# Designing a minibinder against a TerD domain-containing protein

The target was a TerD domain-containing protein from a Deltaproteobacteria bacterium.

Target sequence: MRRVATLLFFAFAARGAAESLHTEAAGIRFAVPRDWSRVPAPSDVRAAQYRIPRAAGDGEDGELVLFFFGKGQGGSAEDNLTRWYAQFTRPDGRASRDAATVTSRTVRGLRITAVDLPGTYLGGTPGSAPRPGFRLLAAVVEGEGGPWFFKAVGPSATIGAAKPGFEALLDSLQPHP

Starting binder sequence: MSDEIFIIDVEIDGEKYRLEVRDIDPAMHSQLVAALRRLSEEDQEEFKKDPEKLIEKLLRQLP

Folding the sequences together gives this model.
């Protein structure tokens, strides 16, 4: 019979952030990285909310939120992109949209408009202090039962590390009537 | 930018309120209307006491 080394070859599930959990909210299914923790949402329009663990050297965690305002509600993709551009400024004073990368895809009949936007985050809250070195990953998801809005925001290194998980989340989207 | 005032009508316990909201965009208007239709009983009471304070709270929670 073979050696003890053969037993070690059969060890053990990989750790960590590469795995995702399938979940659902507001009539949509999606997969979230296992290390993004679900947290209580403060209102019904925040259908699901997650903490994105901070990268080394960052002073705060990122946040992912799924928003849902009811079928057909919450504004167009263009209007929401415009709103997100207004939540950022650039250190050089140029328009925030000029730093944005906008992509489109279709997944299982869902049209997804996604944006990746770095800069100084003004927050959604009027009067909050500007947060330099932030990054937004957001998506407007259109289709039957929608629209839905995903927003991930936090320190740039934290959100940069989260980007593969956010892209995988978008690729996992499935209507759940 | 034009001076846009959005009118939002809210009814709580048979009482009608007309809100004039400025400095919001069309997406925020749609989002705020939806949030106001889904107020918890606690938030309805807060609205009756101080509508402006509740509106500010809701705006902090939009995308």
């Amino acid at each position: 019979m073979r050696r003890v080394a053969t037993l070690l070859f059969f060890a053990f599930a990989a750790r960590g952030a590469a795995e995702s959990l399938h979940t659902e909210a507001a009539g949509i299914r999606f997969a979230v990285p296992r290390d993004w923790s679900r947290v209580p949402a403060p209102s019904d329009v925040r259908a699901a909310q997650y903490r994105i663990p901070r990268a080394a050297g960052d002073g705060e965690d990122g946040e992912l939120v799924l928003f849902f305002f009811g079928k057909g509600q919450g504004g167009s993709a263009e209007d929401n992109l415009t709103r997100w551009y207004a939540q950022f400024t650039r250190p050089d004073g140029r328009a925030s949209r000029d730093a944005a990368t906008v992509t489109s895809r279709t997944v299982r009949g869902l049209r997804i408009t996604a944006v990746d936007l770095p800069g100084t985050y003004l927050g959604g809250t009027p009067g909050s202090a500007p947060r330099p070195g932030f990054r937004l990953l957001a998506a407007v998801v259109e289709g039957e039962g929608g629209p839905w809005f995903f927003k991930a925001v936090g320190p740039s290194a934290t959100i940069g590390a989260a980007k593969p998980g956010f892209e995988a989340l978008l690729d996992s989207l499935q209507p759940h009537p | 930018m034009s001076d846009e005032i959005f009118i939002i009508d809210v009814e709580i316990d048979g009482e009608k309120y007309r809100l004039e909201v400025r400095d919001i965009d069309p997406a925020m208007h749609s989002q705020l209307v939806a949030a106001l239709r889904r107020l918890s009983e606690e938030d309805q009471e807060e609205f009756k006491k101080d509508p402006e304070k509740l509106i500010e709270k809701l705006l902090r929670q939009l995308p």

Every structure described here, and every gain, loss or lack of change, was computed rather than measured.

1. The first variant changed binder alanine 35 to valine and leucine 62 to phenylalanine. Ala35, in the first helix, had only grazed target Val45, while Leu62, in the C-terminal tail, had rested on target Phe69. The pair was predicted to stabilize the complex and became the template, the design on which further swaps were made. Val35 reached target Phe69, and Phe62 lay against both Val45 and Phe69. Binder Pro26 and Ala27 also gained contacts along the target helix bearing Asp79, Asn80 and Arg83. The larger side chains probably buried more nonpolar surface, though neither could be credited alone.

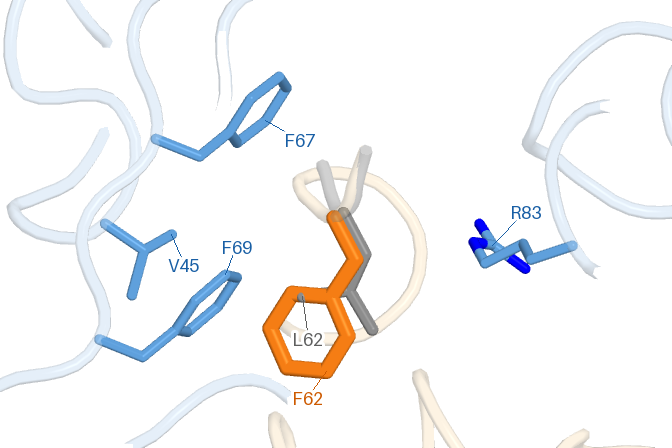
Leucine 62 to phenylalanine, with the old side chain in gray, the new one in orange, and target Val45, Phe67, Phe69 and Arg83 in blue. Throughout, dashed lines are the polar contacts of just the one model drawn; the text counts only contacts that most of the models share.

2. Binder alanine 27, nestled against target Asp79, Asn80 and Arg83, was changed to serine. This swap was predicted to destabilize the complex and was dropped. Ser27 touched only Asp79, and binder Asp25 and Phe62 lost their packing against target Arg83 and Phe69, respectively. Even among polar neighbors, a methyl group may have fitted better than a hydroxyl, which is costly to bury without a hydrogen-bond partner.

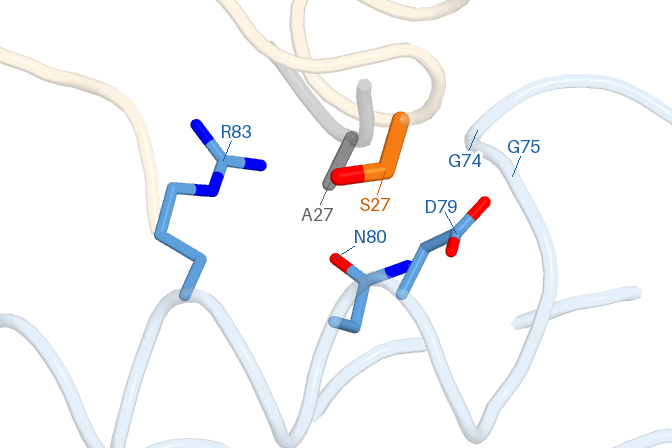
Alanine 27 to serine, beside target Asp79, Asn80 and Arg83.

3. The next swap took binder alanine 34, which lay against target Gln73, to leucine. Strong destabilization was predicted, and the template stayed as it was. The binder could no longer be placed reliably on the target, so no new contacts could be read. Possibly this face of the helix ran too close to the target to admit a leucine.

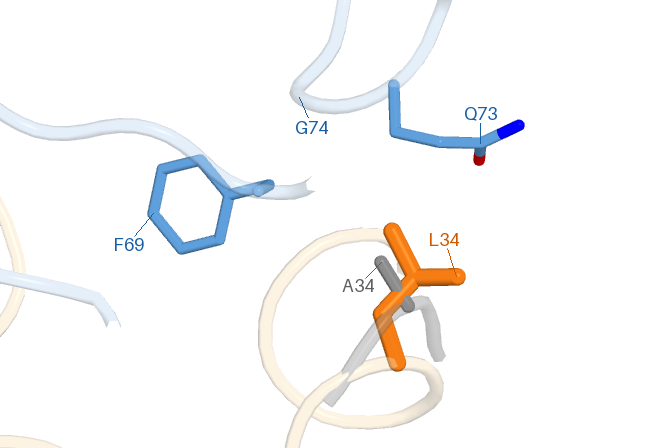
Alanine 34 to leucine, with target Phe69, Gln73 and Gly74.

4. This variant combined binder alanine 27 to lysine with phenylalanine 62 to glutamine. Ala27 had touched target Asp79, Asn80 and Arg83, and Phe62 had covered target Val45 and Phe69. The swaps were predicted to destabilize the complex greatly and were discarded. No trustworthy arrangement of the two proteins emerged. Crowding by the long lysine and a polar amide on a hydrophobic patch were both plausible causes.

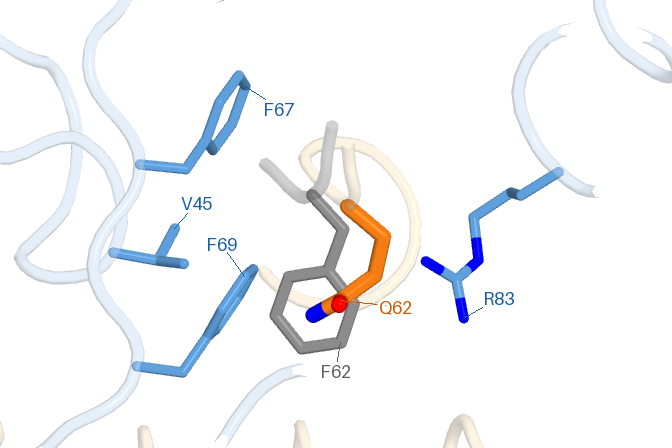
Phenylalanine 62 to glutamine, with target Val45, Phe67 and Phe69.

5. Binder glutamine 31 was changed to aspartate, and arginine 37 to lysine. Gln31 had packed against target Phe69 and Gly74 and hydrogen-bonded to Asn80 and the Gly74 backbone, whereas Arg37 had only brushed target Gln73. The prediction was a large destabilization, so neither swap was kept. The binding geometry was left uncertain. Suspicion fell mainly on position 31, since aspartate is shorter than glutamine and lacks its hydrogen-bond donor, but the swaps were not separated.

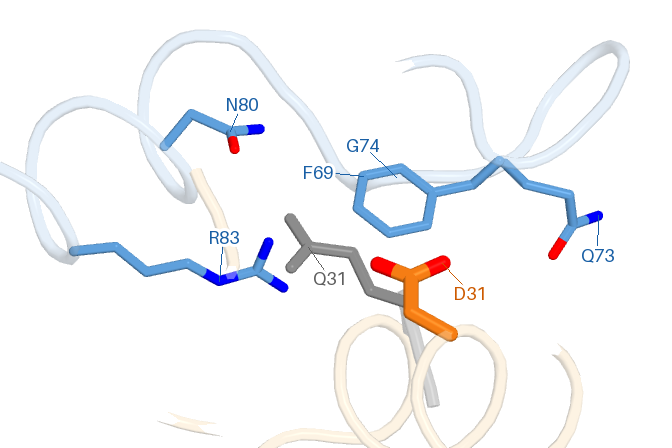
Glutamine 31 to aspartate, with target Phe69, Gly74 and Asn80.

6. Binder alanine 27 to phenylalanine was paired with valine 35 to isoleucine. Ala27 had sat against target Asp79, Asn80 and Arg83, and Val35 against target Phe69. Together the swaps were predicted to destabilize the complex severely, and the template was retained. The model offered no dependable binding mode. An aromatic ring may have been too bulky where even serine had fared poorly, although isoleucine could have contributed.

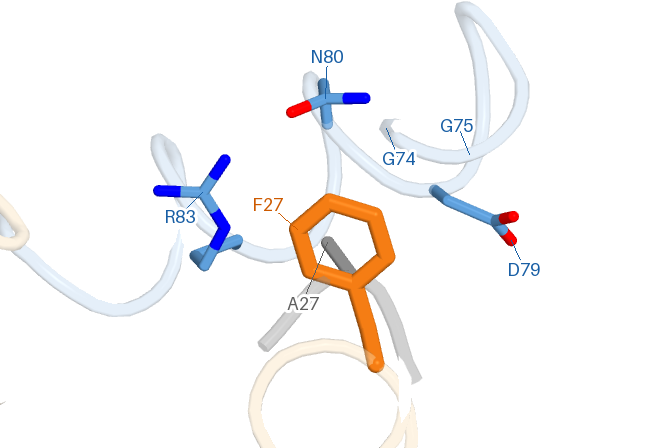
Alanine 27 to phenylalanine, near target Asp79, Asn80 and Arg83.

7. Binder alanine 27 to lysine was tried with arginine 60 to alanine. Ala27 had contacted target Asp79, Asn80 and Arg83, while Arg60, in the third helix, had leaned on target Thr125. The variant was predicted to destabilize the complex strongly and was set aside. Ala60 still touched Thr125. Lys27 formed a salt bridge with target Asp79 but left Asn80 and Arg83, and its binder neighbors Asp25 and Pro26 lost their hold on the same target helix. The new charge pair apparently could not make up for the lost fit, though removing Arg60 may also have mattered.

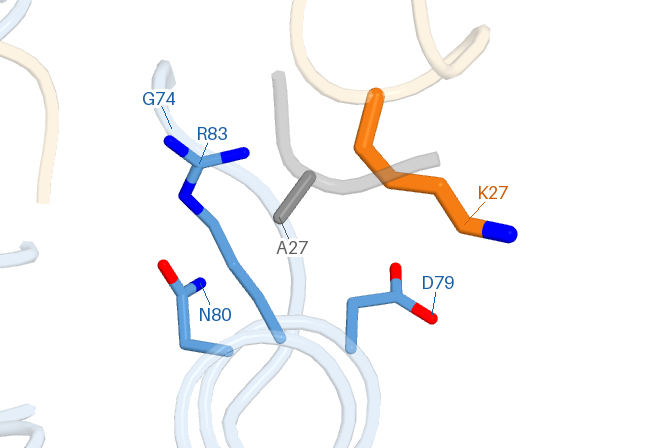
Alanine 27 to lysine, with target Asp79, Asn80 and Arg83.

8. Binder methionine 28, which lay along target Arg83, was changed to glutamine. The swap was predicted to stabilize the complex and entered the template. Gln28 kept the Arg83 contact, while binder Ser30 lost its hydrogen bonds to the backbone of target Gly74 and Gly75. These contacts did not explain the gain, although a polar amide may have suited the charged surroundings better than methionine did.

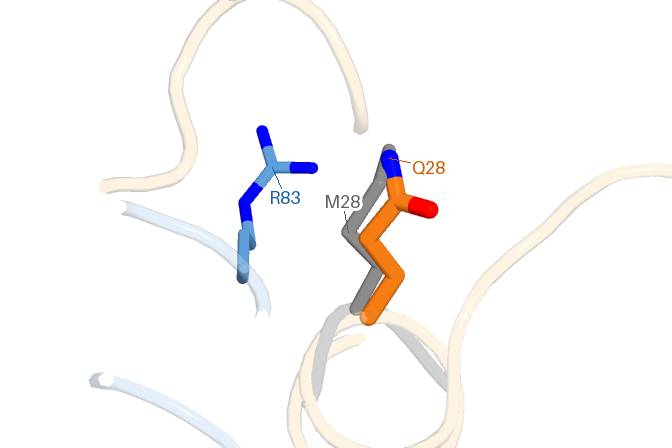
Methionine 28 to glutamine, beside target Arg83.

9. The next variant changed binder arginine 37 to alanine and arginine 38 to isoleucine. In the template, Arg37 had made only glancing contact with target Gln73, and Arg38 with target Phe69 and Gly70. Predicted stability was essentially unchanged, and the template kept its arginines. Neither new side chain touched the target consistently, suggesting that these positions lay at the rim of the interface and contributed little.

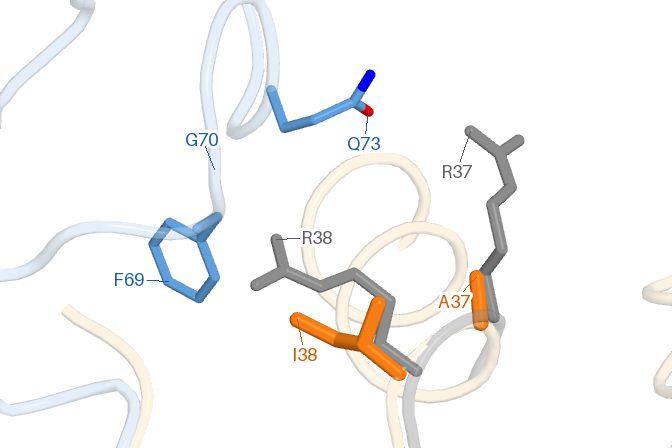
Arginine 37 to alanine and arginine 38 to isoleucine, with target Phe69, Gly70 and Gln73.

10. Binder proline 26 to histidine came with glutamine 31 to tyrosine. Pro26 had touched target Asp79, and Gln31 had rested on target Phe69 while hydrogen-bonding to Asn80 and the Gly74 backbone. The pair was predicted to destabilize the complex greatly and was not adopted. The binder's position became unreliable. Tyrosine probably could not reproduce the amide's bonds in the same space, but the share due to histidine remained unknown.

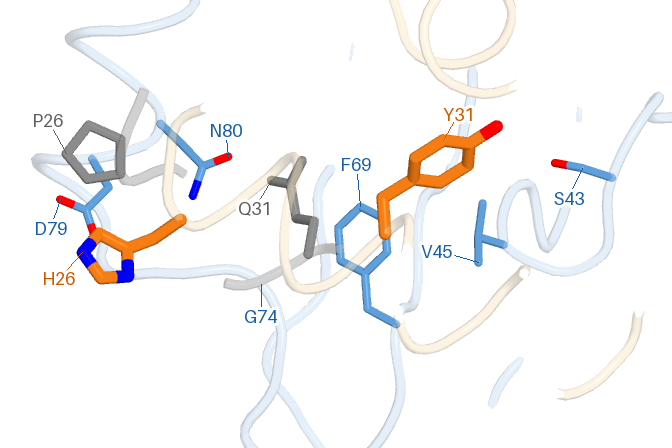
Proline 26 to histidine and glutamine 31 to tyrosine, with target Phe69, Gly74, Asp79 and Asn80.

11. Binder valine 35 to isoleucine was now tested alone, at a site that contacted target Phe69. It was predicted to destabilize the complex, so valine stayed. Ile35 kept Phe69 and added target Val45, so the contacts gave no clear reason for the loss: touching more of the target did not guarantee a better fit. The penalty was smaller than in variant 6, hinting that Phe27 had added to the damage there.

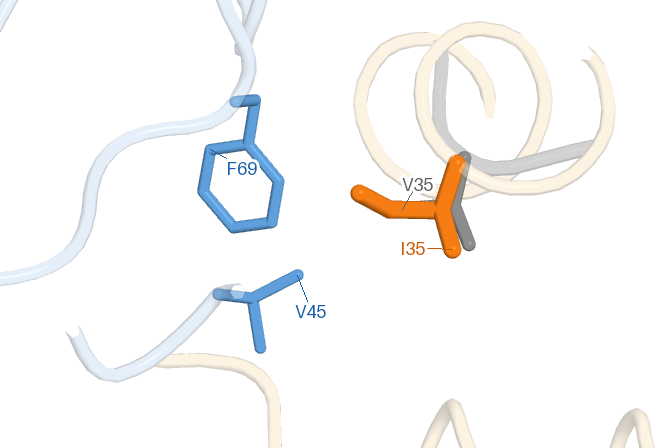
Valine 35 to isoleucine, with target Val45 and Phe69.

12. This variant changed binder alanine 34 to serine and proline 63 to valine. Ala34 had touched target Gln73. Pro63, the binder's last residue, had sat against target Phe67, Phe69 and Trp84, with its backbone hydrogen-bonded to Arg83 and Gln87. A large destabilization was predicted, and both swaps were dropped. Ser34 added a hydrogen bond to the target Phe69 backbone, but Val63 left the aromatic cluster for target Gly124, and binder Val35 lost Phe69. Displacement of the tail seemed the likelier cause, though serine could not be cleared.

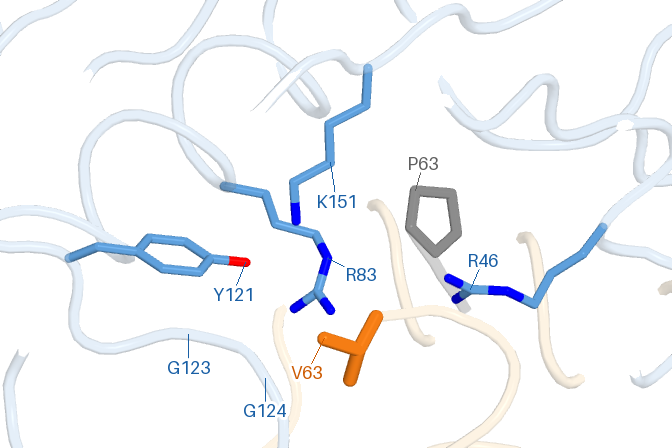
Proline 63 to valine, with the old binder laid onto the new pose, near target Arg83, Gly124 and Lys151.

13. Binder glutamine 31 to asparagine was combined with phenylalanine 62 to leucine. Gln31 had linked target Phe69, Gly74 and Asn80, and Phe62 had spanned target Val45 and Phe69. The combination was predicted to destabilize the complex severely, leaving the template unchanged. No convincing docked structure was found. Because the starting design had formed an interface with Leu62, the shorter amide at position 31 was the stronger suspect, perhaps falling short of its partners.

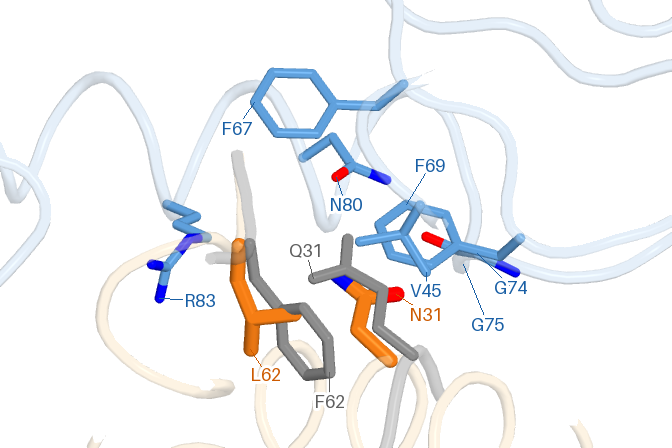
Glutamine 31 to asparagine and phenylalanine 62 to leucine, with target Val45, Phe69, Gly74 and Asn80.

14. Next came binder aspartate 25 to tyrosine and alanine 27 to threonine. Asp25 had formed a salt bridge with target Arg83, and Ala27 had fitted against target Asp79, Asn80 and Arg83. These swaps were predicted to destabilize the complex strongly and were rejected. Tyr25 touched target Arg83 and Ala86 but offered no charge. Thr27 hydrogen-bonded to the target Gly74 backbone while losing Asp79 and Asn80, and binder Pro63 lost its backbone bond to Arg83. The missing salt bridge, the branched side chain at 27, or both may have been responsible.

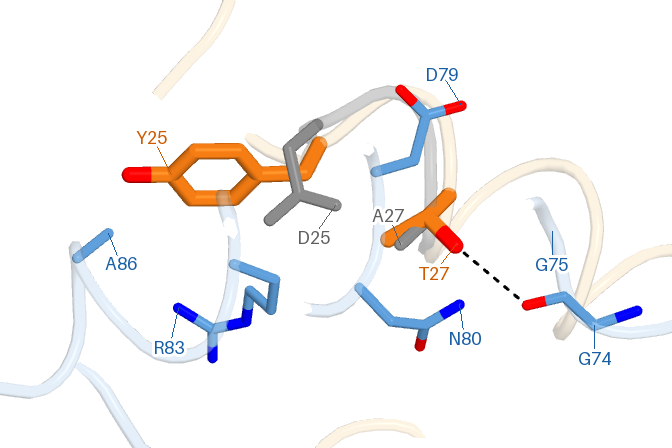
Aspartate 25 to tyrosine and alanine 27 to threonine, with target Gly74, Asp79, Arg83 and Ala86.

15. Binder proline 26 was changed to asparagine, and arginine 60 to glutamate. Pro26 had met target Asp79, and Arg60 target Thr125. The variant was predicted to stabilize the complex and became the template. Asn26 stayed against Asp79, while Glu60 touched target Pro126 in place of Thr125. No new hydrogen bond or salt bridge to the target accounted for the gain, and it could not be assigned to either swap.

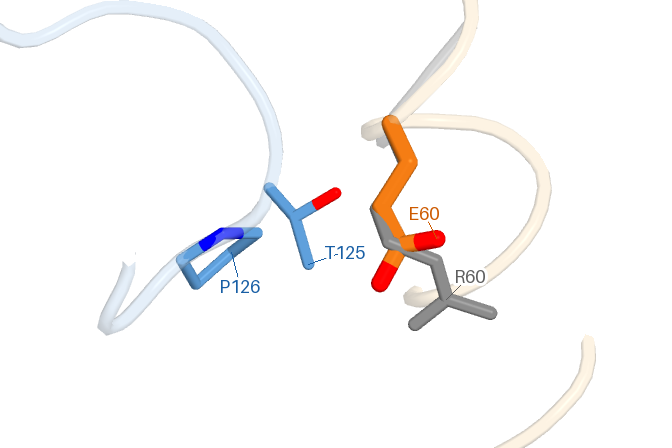
Arginine 60 to glutamate, with target Thr125 and Pro126.

16. Binder glutamine 31 to histidine was paired with proline 63 to leucine. Gln31 had engaged target Phe69, Gly74 and Asn80, and Pro63 had packed against target Phe67, Phe69 and Trp84. Destabilization was predicted, and the swaps were not carried forward. His31 preserved glutamine's packing and hydrogen bonds, plausibly because its ring nitrogens have a similar reach. Leu63 moved to target Gly123 and Lys151, while binder Gln61 lost its packing on target Pro42 and a hydrogen bond to Arg46. This pointed to the tail as the probable cause.

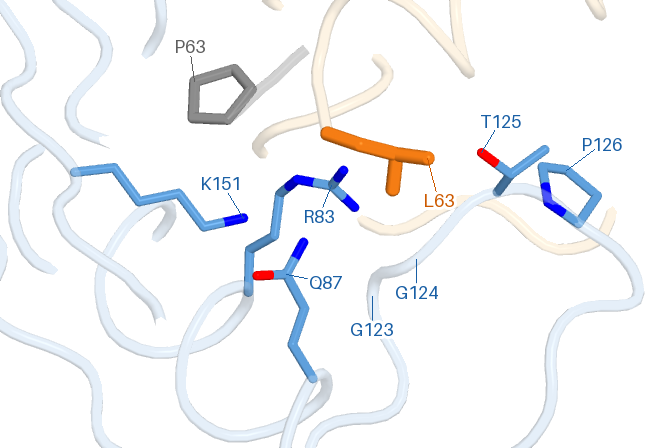
Proline 63 to leucine, with the old binder laid onto the new pose, near target Arg83, Gln87, Gly123 and Lys151.

17. This variant changed binder glutamine 28 to tyrosine and proline 63 to aspartate. Gln28 had lain along target Arg83, and Pro63 against the target's aromatic cluster. The pair was predicted to destabilize the complex greatly, and the template stood. Tyr28 kept the Arg83 contact. Asp63 formed a salt bridge with target Lys151 and hydrogen bonds to Gln87 and the Gly124 backbone, but abandoned the aromatic rings, and binder Val35 and Gln61 lost contacts too. The new polar bonds apparently could not replace proline's packing, although tyrosine may have shared the blame.

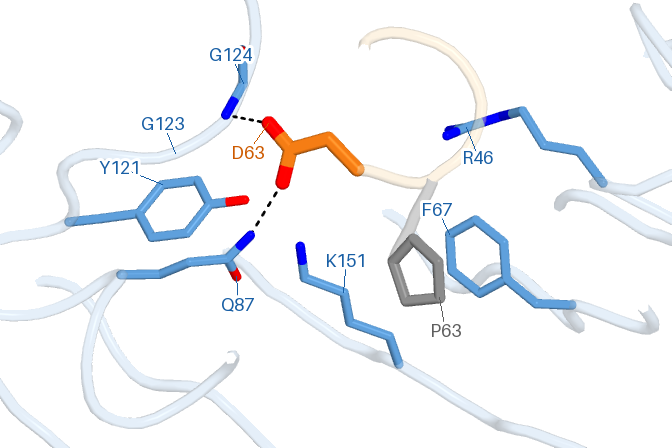
Proline 63 to aspartate, with target Phe67, Gln87, Gly124 and Lys151.

The best design was variant 15, predicted to form a far more stable complex than the starting binder, with a confidently modelled interface. It carried proline 26 to asparagine, methionine 28 to glutamine, alanine 35 to valine, arginine 60 to glutamate and leucine 62 to phenylalanine.

Final binder sequence: MSDEIFIIDVEIDGEKYRLEVRDIDNAQHSQLVAVLRRLSEEDQEEFKKDPEKLIEKLLEQFP

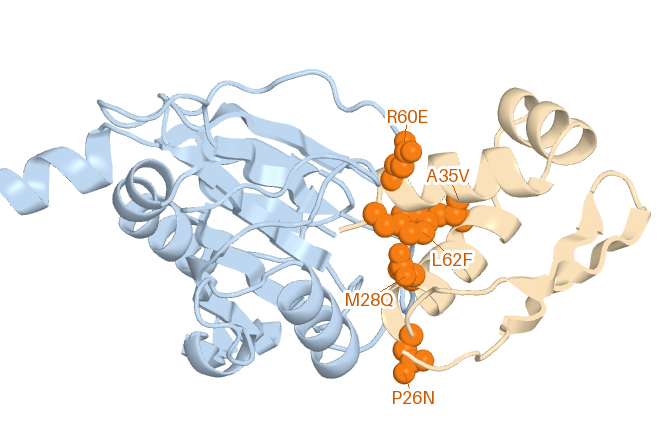
The whole final complex, with the target in pale blue, the binder in pale orange, and side chains that differ from the start as orange spheres.

The predictions favored a binder that covered the hydrophobic surface around target Phe69, with valine at binder position 35, phenylalanine at 62 and proline at 63. Pro63 also reached target Phe67 and Trp84, and every replacement left that cluster. Nearby, binder Gln61 tied the tail to target Pro42, Ser43 and Arg46.

Along the binder's first helix, they favored small alanines at 27 and 34, and a glutamine at 31 able to hydrogen-bond to target Asn80 and the Gly74 backbone. Of its substitutes, only histidine kept those bonds. Around target Arg83, the best design offered an acidic residue at binder position 25 and a polar amide at 28. Binder positions 26, 37, 38 and 60 had room for change.

The predictions argued against enlarging binder positions 27 and 34, using isoleucine at 35, placing a shorter side chain or tyrosine at 31, and giving up close packing at 27 or 63 for a new salt bridge.